The target was an aldolase from Alphaproteobacteria, possibly just one domain of the protein. Its binding site consisted of helical surface and an adjoining loop.

Target sequence: MSFDDRKKASEKKFEMDQQSMFKIEARASKLIGAWAAEKMGLEGDAIAEYAKEVVVANLDEPGYDDVKRKLMGDFSEYEVSVSEHEIDHMIIKFVEMATEQVLQDTKG

Starting minibinder, 81 residues: MSELERRLEELFERNSDSRAFMEAAAALYRRLAREHGDPPPPPPPPEAEALFVSIKEFLASAPNPEAVIRRFEILADILNQ

Co-folded model of the target and the binder:
Amino acid sequence: MSFDDRKKASEKKFEMDQQSMFKIEARASKLIGAWAAEKMGLEGDAIAEYAKEVVVANLDEPGYDDVKRKLMGDFSEYEVSVSEHEIDHMIIKFVEMATEQVLQDTKG
Amino acid sequence: MSELERRLEELFERNSDSRAFMEAAAALYRRLAREHGDPPPPPPPPEAEALFVSIKEFLASAPNPEAVIRRFEILADILNQ
Repeated sequence: MSFDDRKKASEKKFEMDQQSMFKIEARASKLIGAWAAEKMGLEGDAIAEYAKEVVVANLDEPGYDDVKRKLMGDFSEYEVSVSEHEIDHMIIKFVEMATEQVLQDTKG
Repeated sequence: MSELERRLEELFERNSDSRAFMEAAAALYRRLAREHGDPPPPPPPPEAEALFVSIKEFLASAPNPEAVIRRFEILADILNQ
């Protein structure tokens, strides 16, 4: 395998990663939403429904700013005592989990 | 194009009763239209047929329509799990 072949393989992997990044963002948002629903005291089907709302909130733009704003607003409404720093930490944790899940899907 | 349109139609038929999917699909459509350089479209009607038609028209001008449909399929998978 030549230098150029290795470089082209890396560039192709990066381009494929754009679809993986979308999948990671949506999956992470679902995980984040389930965690947040439990913090708000939601139970049963309400947990799944809230997680879907967080996925929808994530879709307007790349990244997690919309998700974070939704959580901060909803936590305020439900009087949940979770700091912005804890939300940031949990976003990182669930992004790592979602990344692992997506990579397992692509390995098949 | 007709194969991709059939894929999209089947996806919407399977998910037409899901409010979460319909809201998510509308949001994803707005994001894709913005990335294409269009002004933000008005919110699509809550009806699945109107949203499907809007997305189908978008596919006709998209540089990579299969990638667009793939994102909607990923979204349905995530919301249904």

The binder's second helix lay along target V56, L59 and the D60–P62 loop, reaching F22 and E25. Its fourth helix ran from target Q19 past F22 to K30, K52 and V55. All structures and effects on binding described here came from computational prediction, and none was measured.

The first candidate, A27L/L28E, changed second-helix residues that rested on target L59 and F22, respectively. Predicted affinity was lower. Binder L27 only grazed target V56 and L59, while E28 stayed against F22. Contacts with target Q19, D60 and P62 were lost elsewhere, suggesting that the pair disturbed how the binder sat.

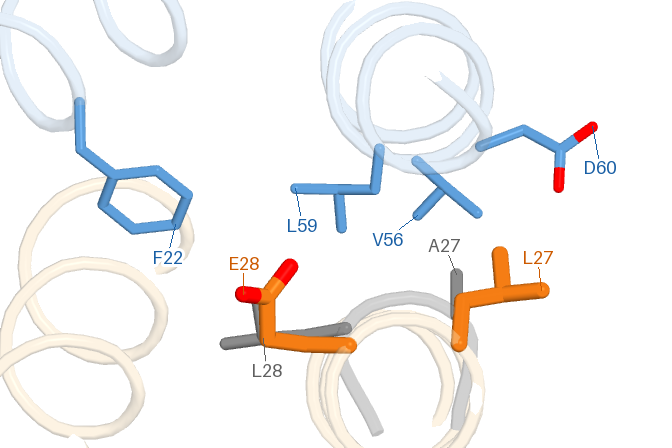
A27L/L28E near target F22, V56, L59 and D60, with old side chains gray, new ones orange and target residues blue. Here and below, any dashes link polar atoms that lie close in one sampled model; the text goes by what most predictions agree on, which may be fewer bonds.

L28N/I74V again replaced the leucine against target F22, along with a fourth-helix isoleucine touching F22 and K23. The pair was predicted to be tolerated, but was not kept. Both new residues retained those partners, although binder A67 lost its backbone hydrogen bond to target Q19. Slightly smaller side chains apparently sufficed here.

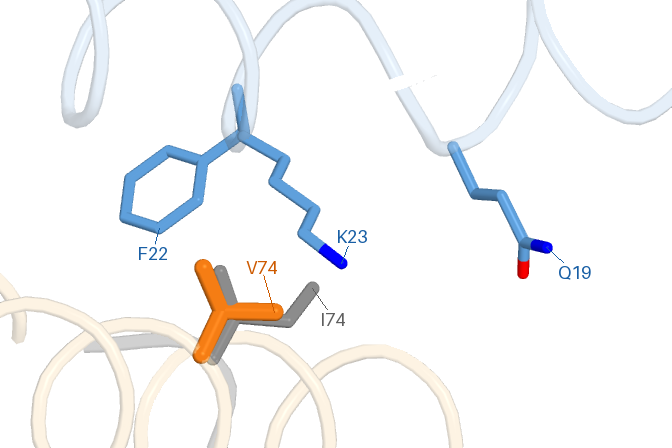
I74V beside target Q19, F22 and K23.

Next came A27R/L75I, at positions on the second and fourth helices that both contacted target L59. Predicted affinity rose, making this the best design so far. Binder R27 lay along target V56 and formed a salt bridge with D60, while I75 touched F22 as well as L59. Charge pairing and wider hydrophobic contact could each have helped.

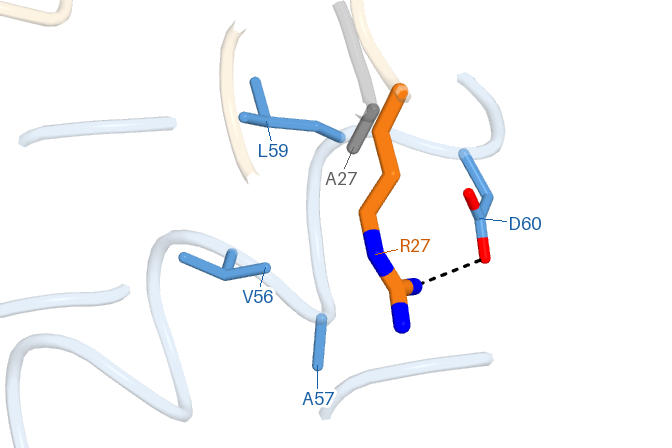
A27R with target V56, A57, L59 and D60.

On that background, N64W/R70M/I78F replaced a loop asparagine near target E15, an arginine brushing Q19, and a fourth-helix isoleucine that contacted A26 and K30, with a backbone hydrogen bond to the latter. The combination was predicted to be severely damaging. Binder W64 reached target K12 and E15, and M70 met Q19. F78 touched target A26 and R27 but let go of K30, and binder A20 left target K52. The ring may have displaced the helix end, though it was not tested alone.

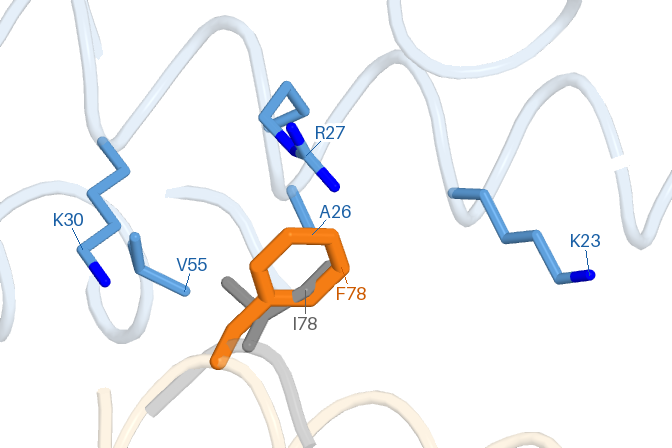
I78F among target K23, A26, R27, K30 and V55.

In E23Q/R31E/I74L, the outgoing glutamate touched target V56 and the isoleucine F22 and K23. Binder R31, on the second helix, formed a salt bridge with target E25 and contacted F22, E61 and P62. Predicted affinity fell sharply. Binder Q23 and L74 kept their partners, but E31 made only glancing contact with target L59 and D60. A carboxylate among target E25, D60 and E61 was probably repelled.

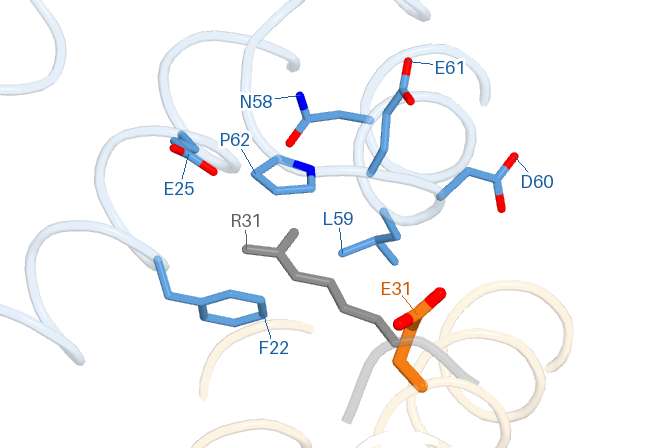
R31E facing target F22, E25 and the N58–P62 stretch.

R31Y/A67Y/R70S replaced the same E25-bound arginine, an alanine touching target E15 and hydrogen-bonded through its backbone to Q19, and the arginine skimming Q19. Predicted affinity was essentially unchanged, and the candidate was set aside. Binder Y31 leaned on target P62, Y67 met Q18 and Q19, and S70 stayed peripheral. The E25 salt bridge was thus dispensable in this combination, perhaps because the tyrosines compensated.

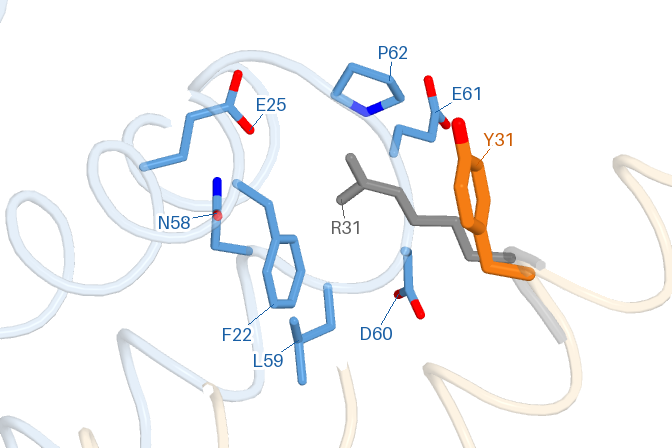
R31Y with target F22, E25 and P62.

R34F/I78W/L79I involved an arginine hydrogen-bonded to the backbone of target D60, the isoleucine on A26 and K30, and a leucine against K52 and V55. It was predicted to be highly damaging. Binder F34 met target P62 but could not supply the hydrogen bond. W78 contacted target A26 and V55 without holding K30, and I79 scarcely reached K52. Bulk at position 78 was again a suspect, though each substitution gave something up.

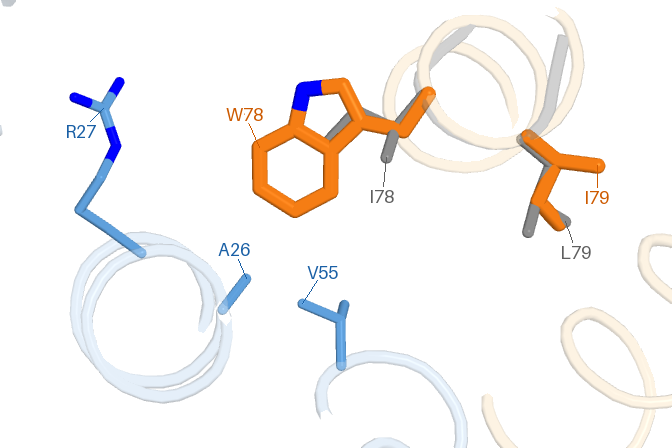
I78W/L79I near target A26, R27 and V55, with the old binder superimposed on the new pose.

With R27Y/A67T/I78Y, the residues exchanged were the arginine paired with target D60, the alanine at E15 and Q19, and the isoleucine at A26 and K30. The result was a much lower predicted affinity. Binder Y27 covered target V56, L59 and D60 without a salt bridge, and T67 hardly met Q19. Y78 hydrogen-bonded to target R27 but lost K30. Every aromatic tried at position 78 had now coincided with losing that lysine and the contact between binder A20 and target K52, suggesting a shared steric problem.

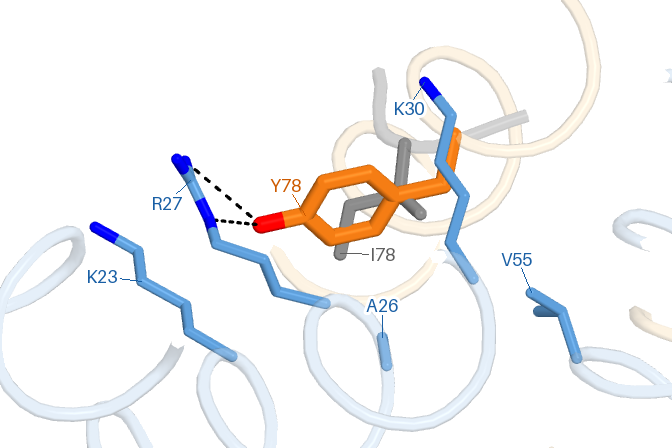
I78Y beside target A26, R27, K30 and V55.

R31K/R71L/I74R changed a group of residues surrounding target F22, which also engaged E25, Q19 and K23, respectively. Predicted affinity dropped steeply. The binder could not be placed reliably, so there were no new contacts to interpret. Putting arginine at position 74, beside the target's phenylalanine and positive K23, was one plausible cause.

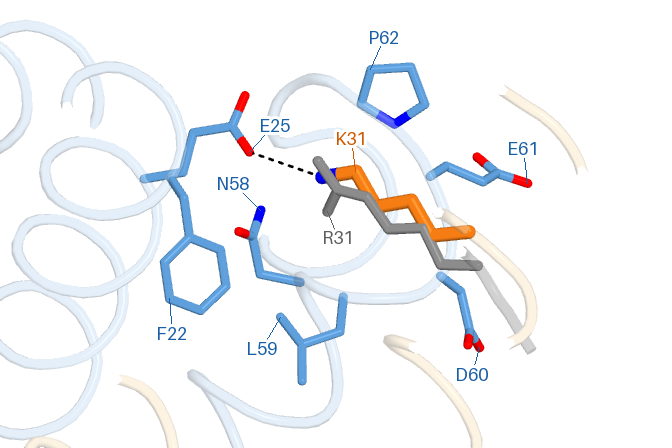
R31K with target F22, E25 and the N58–P62 stretch.

R27L/L79W exchanged the arginine at target V56 and D60 and the leucine at K52 and V55. This pair was predicted to be very damaging. Binder L27 touched only target L59, while W79 added V56 to its position's contacts. Binder R34 also lost its hydrogen bond to target D60, as it had with the earlier leucine at position 27. Leaving that aspartate without polar partners may have been costly, as may the tryptophan's size.

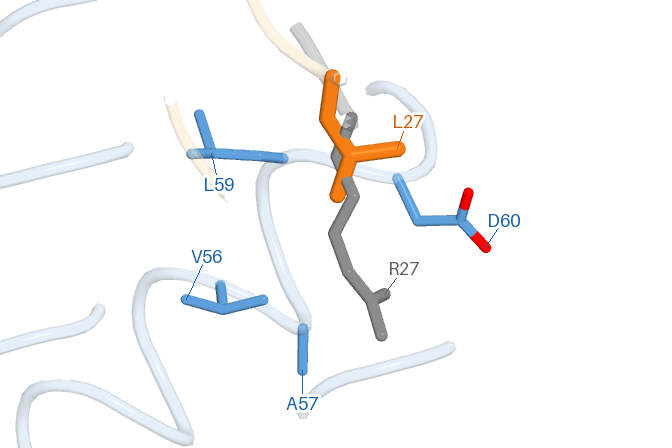
R27L near target V56, A57, L59 and D60.

A20V/R27Q altered the second-helix alanine against target K52 and, again, the arginine paired with D60. The substitutions were predicted to be tolerated and were not adopted. Binder V20 kept target K52, and Q27 made only light contacts, but binder R34 now formed a salt bridge with target D60. That handover may explain why the loss of the arginine mattered so little.

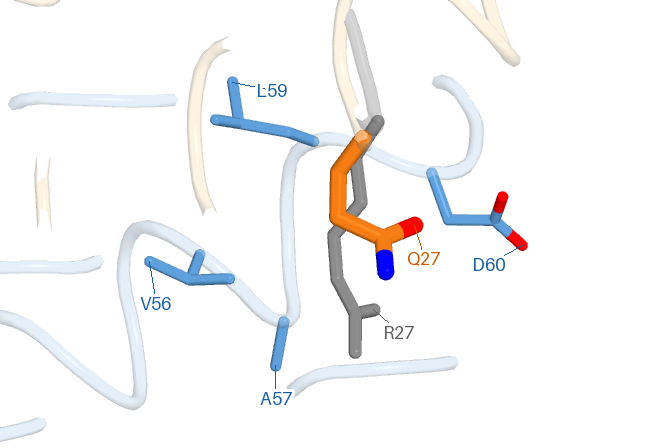
R27Q alongside target V56, A57, L59 and D60.

L4A/P45E/I78E combined a first-helix and a loop position, neither in steady contact with the target, with the isoleucine on target A26 and K30. It was predicted to be advantageous and became the best design so far. Binder E78 kept the A26 contact and the backbone hydrogen bond to K30, and added salt bridges to target R27 and K30. Binder A4 and E45 stayed off the interface, and hydrogen bonds to target Q19 were lost elsewhere. Matching the basic patch with an acid was the likeliest explanation, although no candidate isolated it.

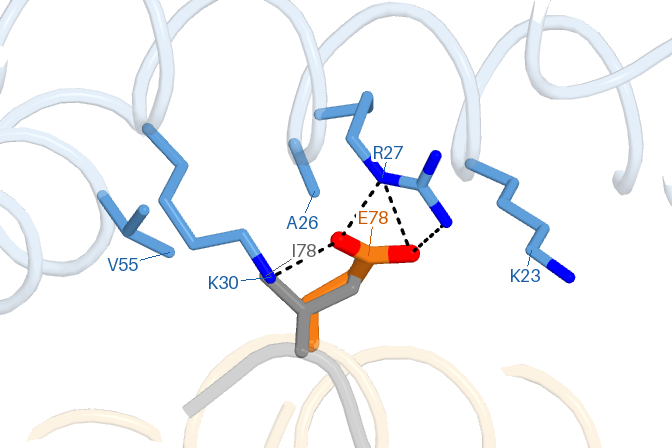
I78E with target A26, R27 and K30.

From this new base, E66L/R71H changed fourth-helix residues that grazed target Q19 and rested on F22, respectively. Predicted affinity held level, so neither was retained. Binder L66 had no stable target contact, while H71 stayed against F22, where its ring could presumably stand in for arginine's flat guanidinium group.

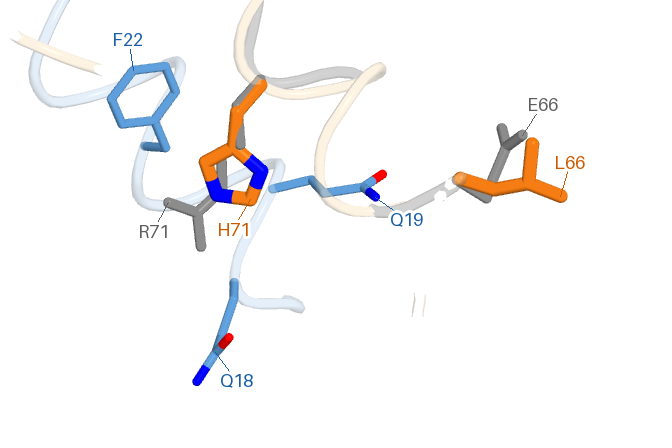
R71H/E66L near target Q18, Q19 and F22.

R70E/R71H/Q81N replaced the arginines on target Q19 and F22 and the terminal glutamine just reaching K30. This was predicted to be tolerated, leaving the best design so far in place. Binder E70 still touched target Q19, H71 met Q19 and F22, and N81 remained marginal. A neutral glutamine partner plausibly cared little about the charge reversal.

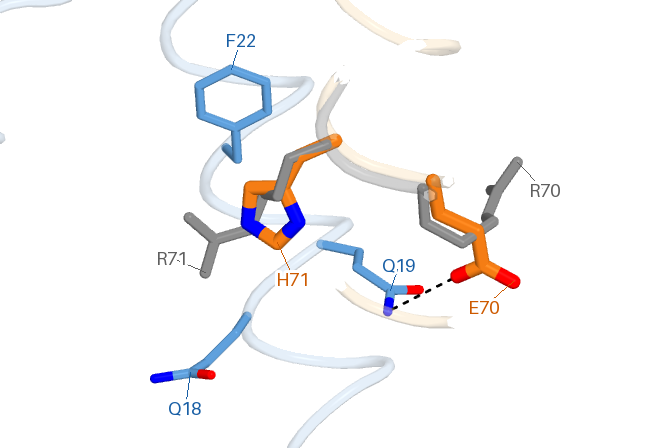
R71H/R70E beside target Q18, Q19 and F22.

A62V/R71H joined a loop position lacking steady target contact to the arginine on target F22. No clear change in affinity was predicted, and the pair was dropped. Binder V62 stayed clear of the target and H71 preserved the F22 contact. Binder A20 lost target K52, so that loss alone did not appear to explain the earlier steep declines.

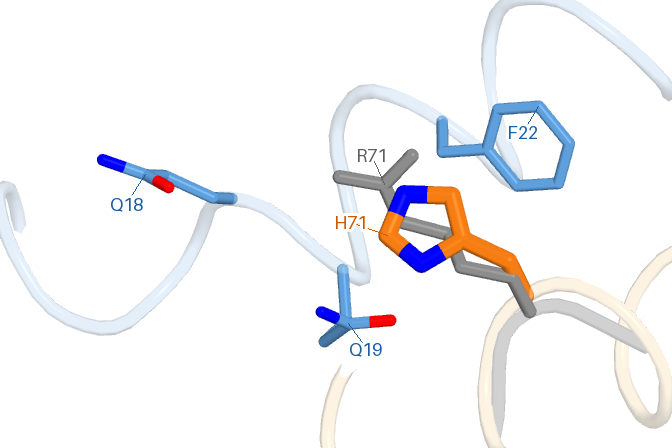
R71H with target Q18, Q19 and F22.

R70E/R71H exchanged only the arginines contacting target Q19 and F22. Predicted affinity again stayed about the same, and nothing was carried forward. Binder H71 touched both residues and hydrogen-bonded to Q19, while E70 drew back from it. Contacts with target K52 and the L59 backbone were lost elsewhere, possibly offsetting the new bond.

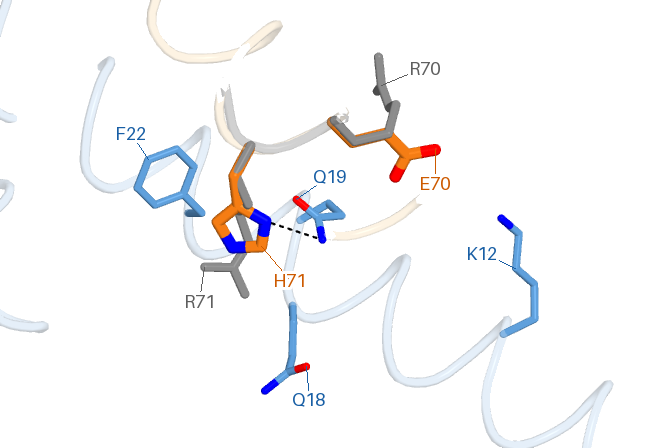
R71H/R70E near target K12, Q18, Q19 and F22.

The best design overall carried L4A/A27R/P45E/L75I/I78E. It had a confidently modelled interface and a higher predicted affinity than the start.

Final sequence: MSEAERRLEELFERNSDSRAFMEAAARLYRRLAREHGDPPPPPPEPEAEALFVSIKEFLASAPNPEAVIRRFEIIADELNQ

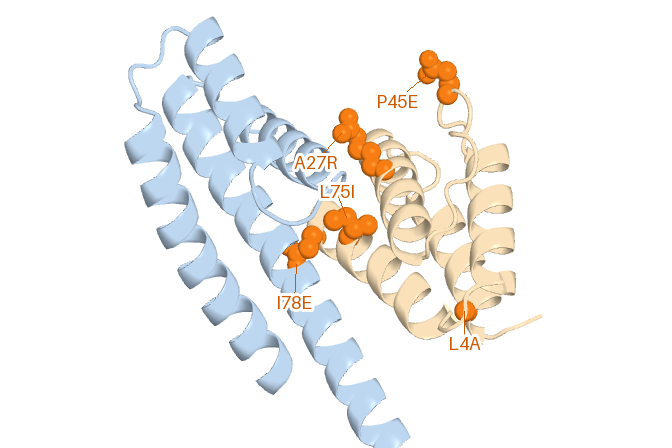
The final complex, with the target pale blue, the binder pale orange and the substituted side chains as orange spheres.

The predictions favored a hydrophobic center flanked by complementary charges. Binder L28, I74, I75 and L79 covered target F22, V55 and L59 with medium-sized aliphatic side chains. On the acidic flank, binder R27 and R34 engaged target D60 and R31 paired with E25, although glutamine at 27 and tyrosine at 31 were tolerated in combination with other changes. On the basic flank, the favored residue was glutamate at binder position 78, facing target R27 and K30. Binder positions 70 and 71 were more permissive, accepting glutamate and histidine, respectively.

With the caveat that every substitution was tested alongside others, the predictions argued most consistently against aromatics at binder position 78 and leucine at 27. More tentatively, they disfavored an acid at 31, arginine at 74 and changes that left target D60 without a polar partner.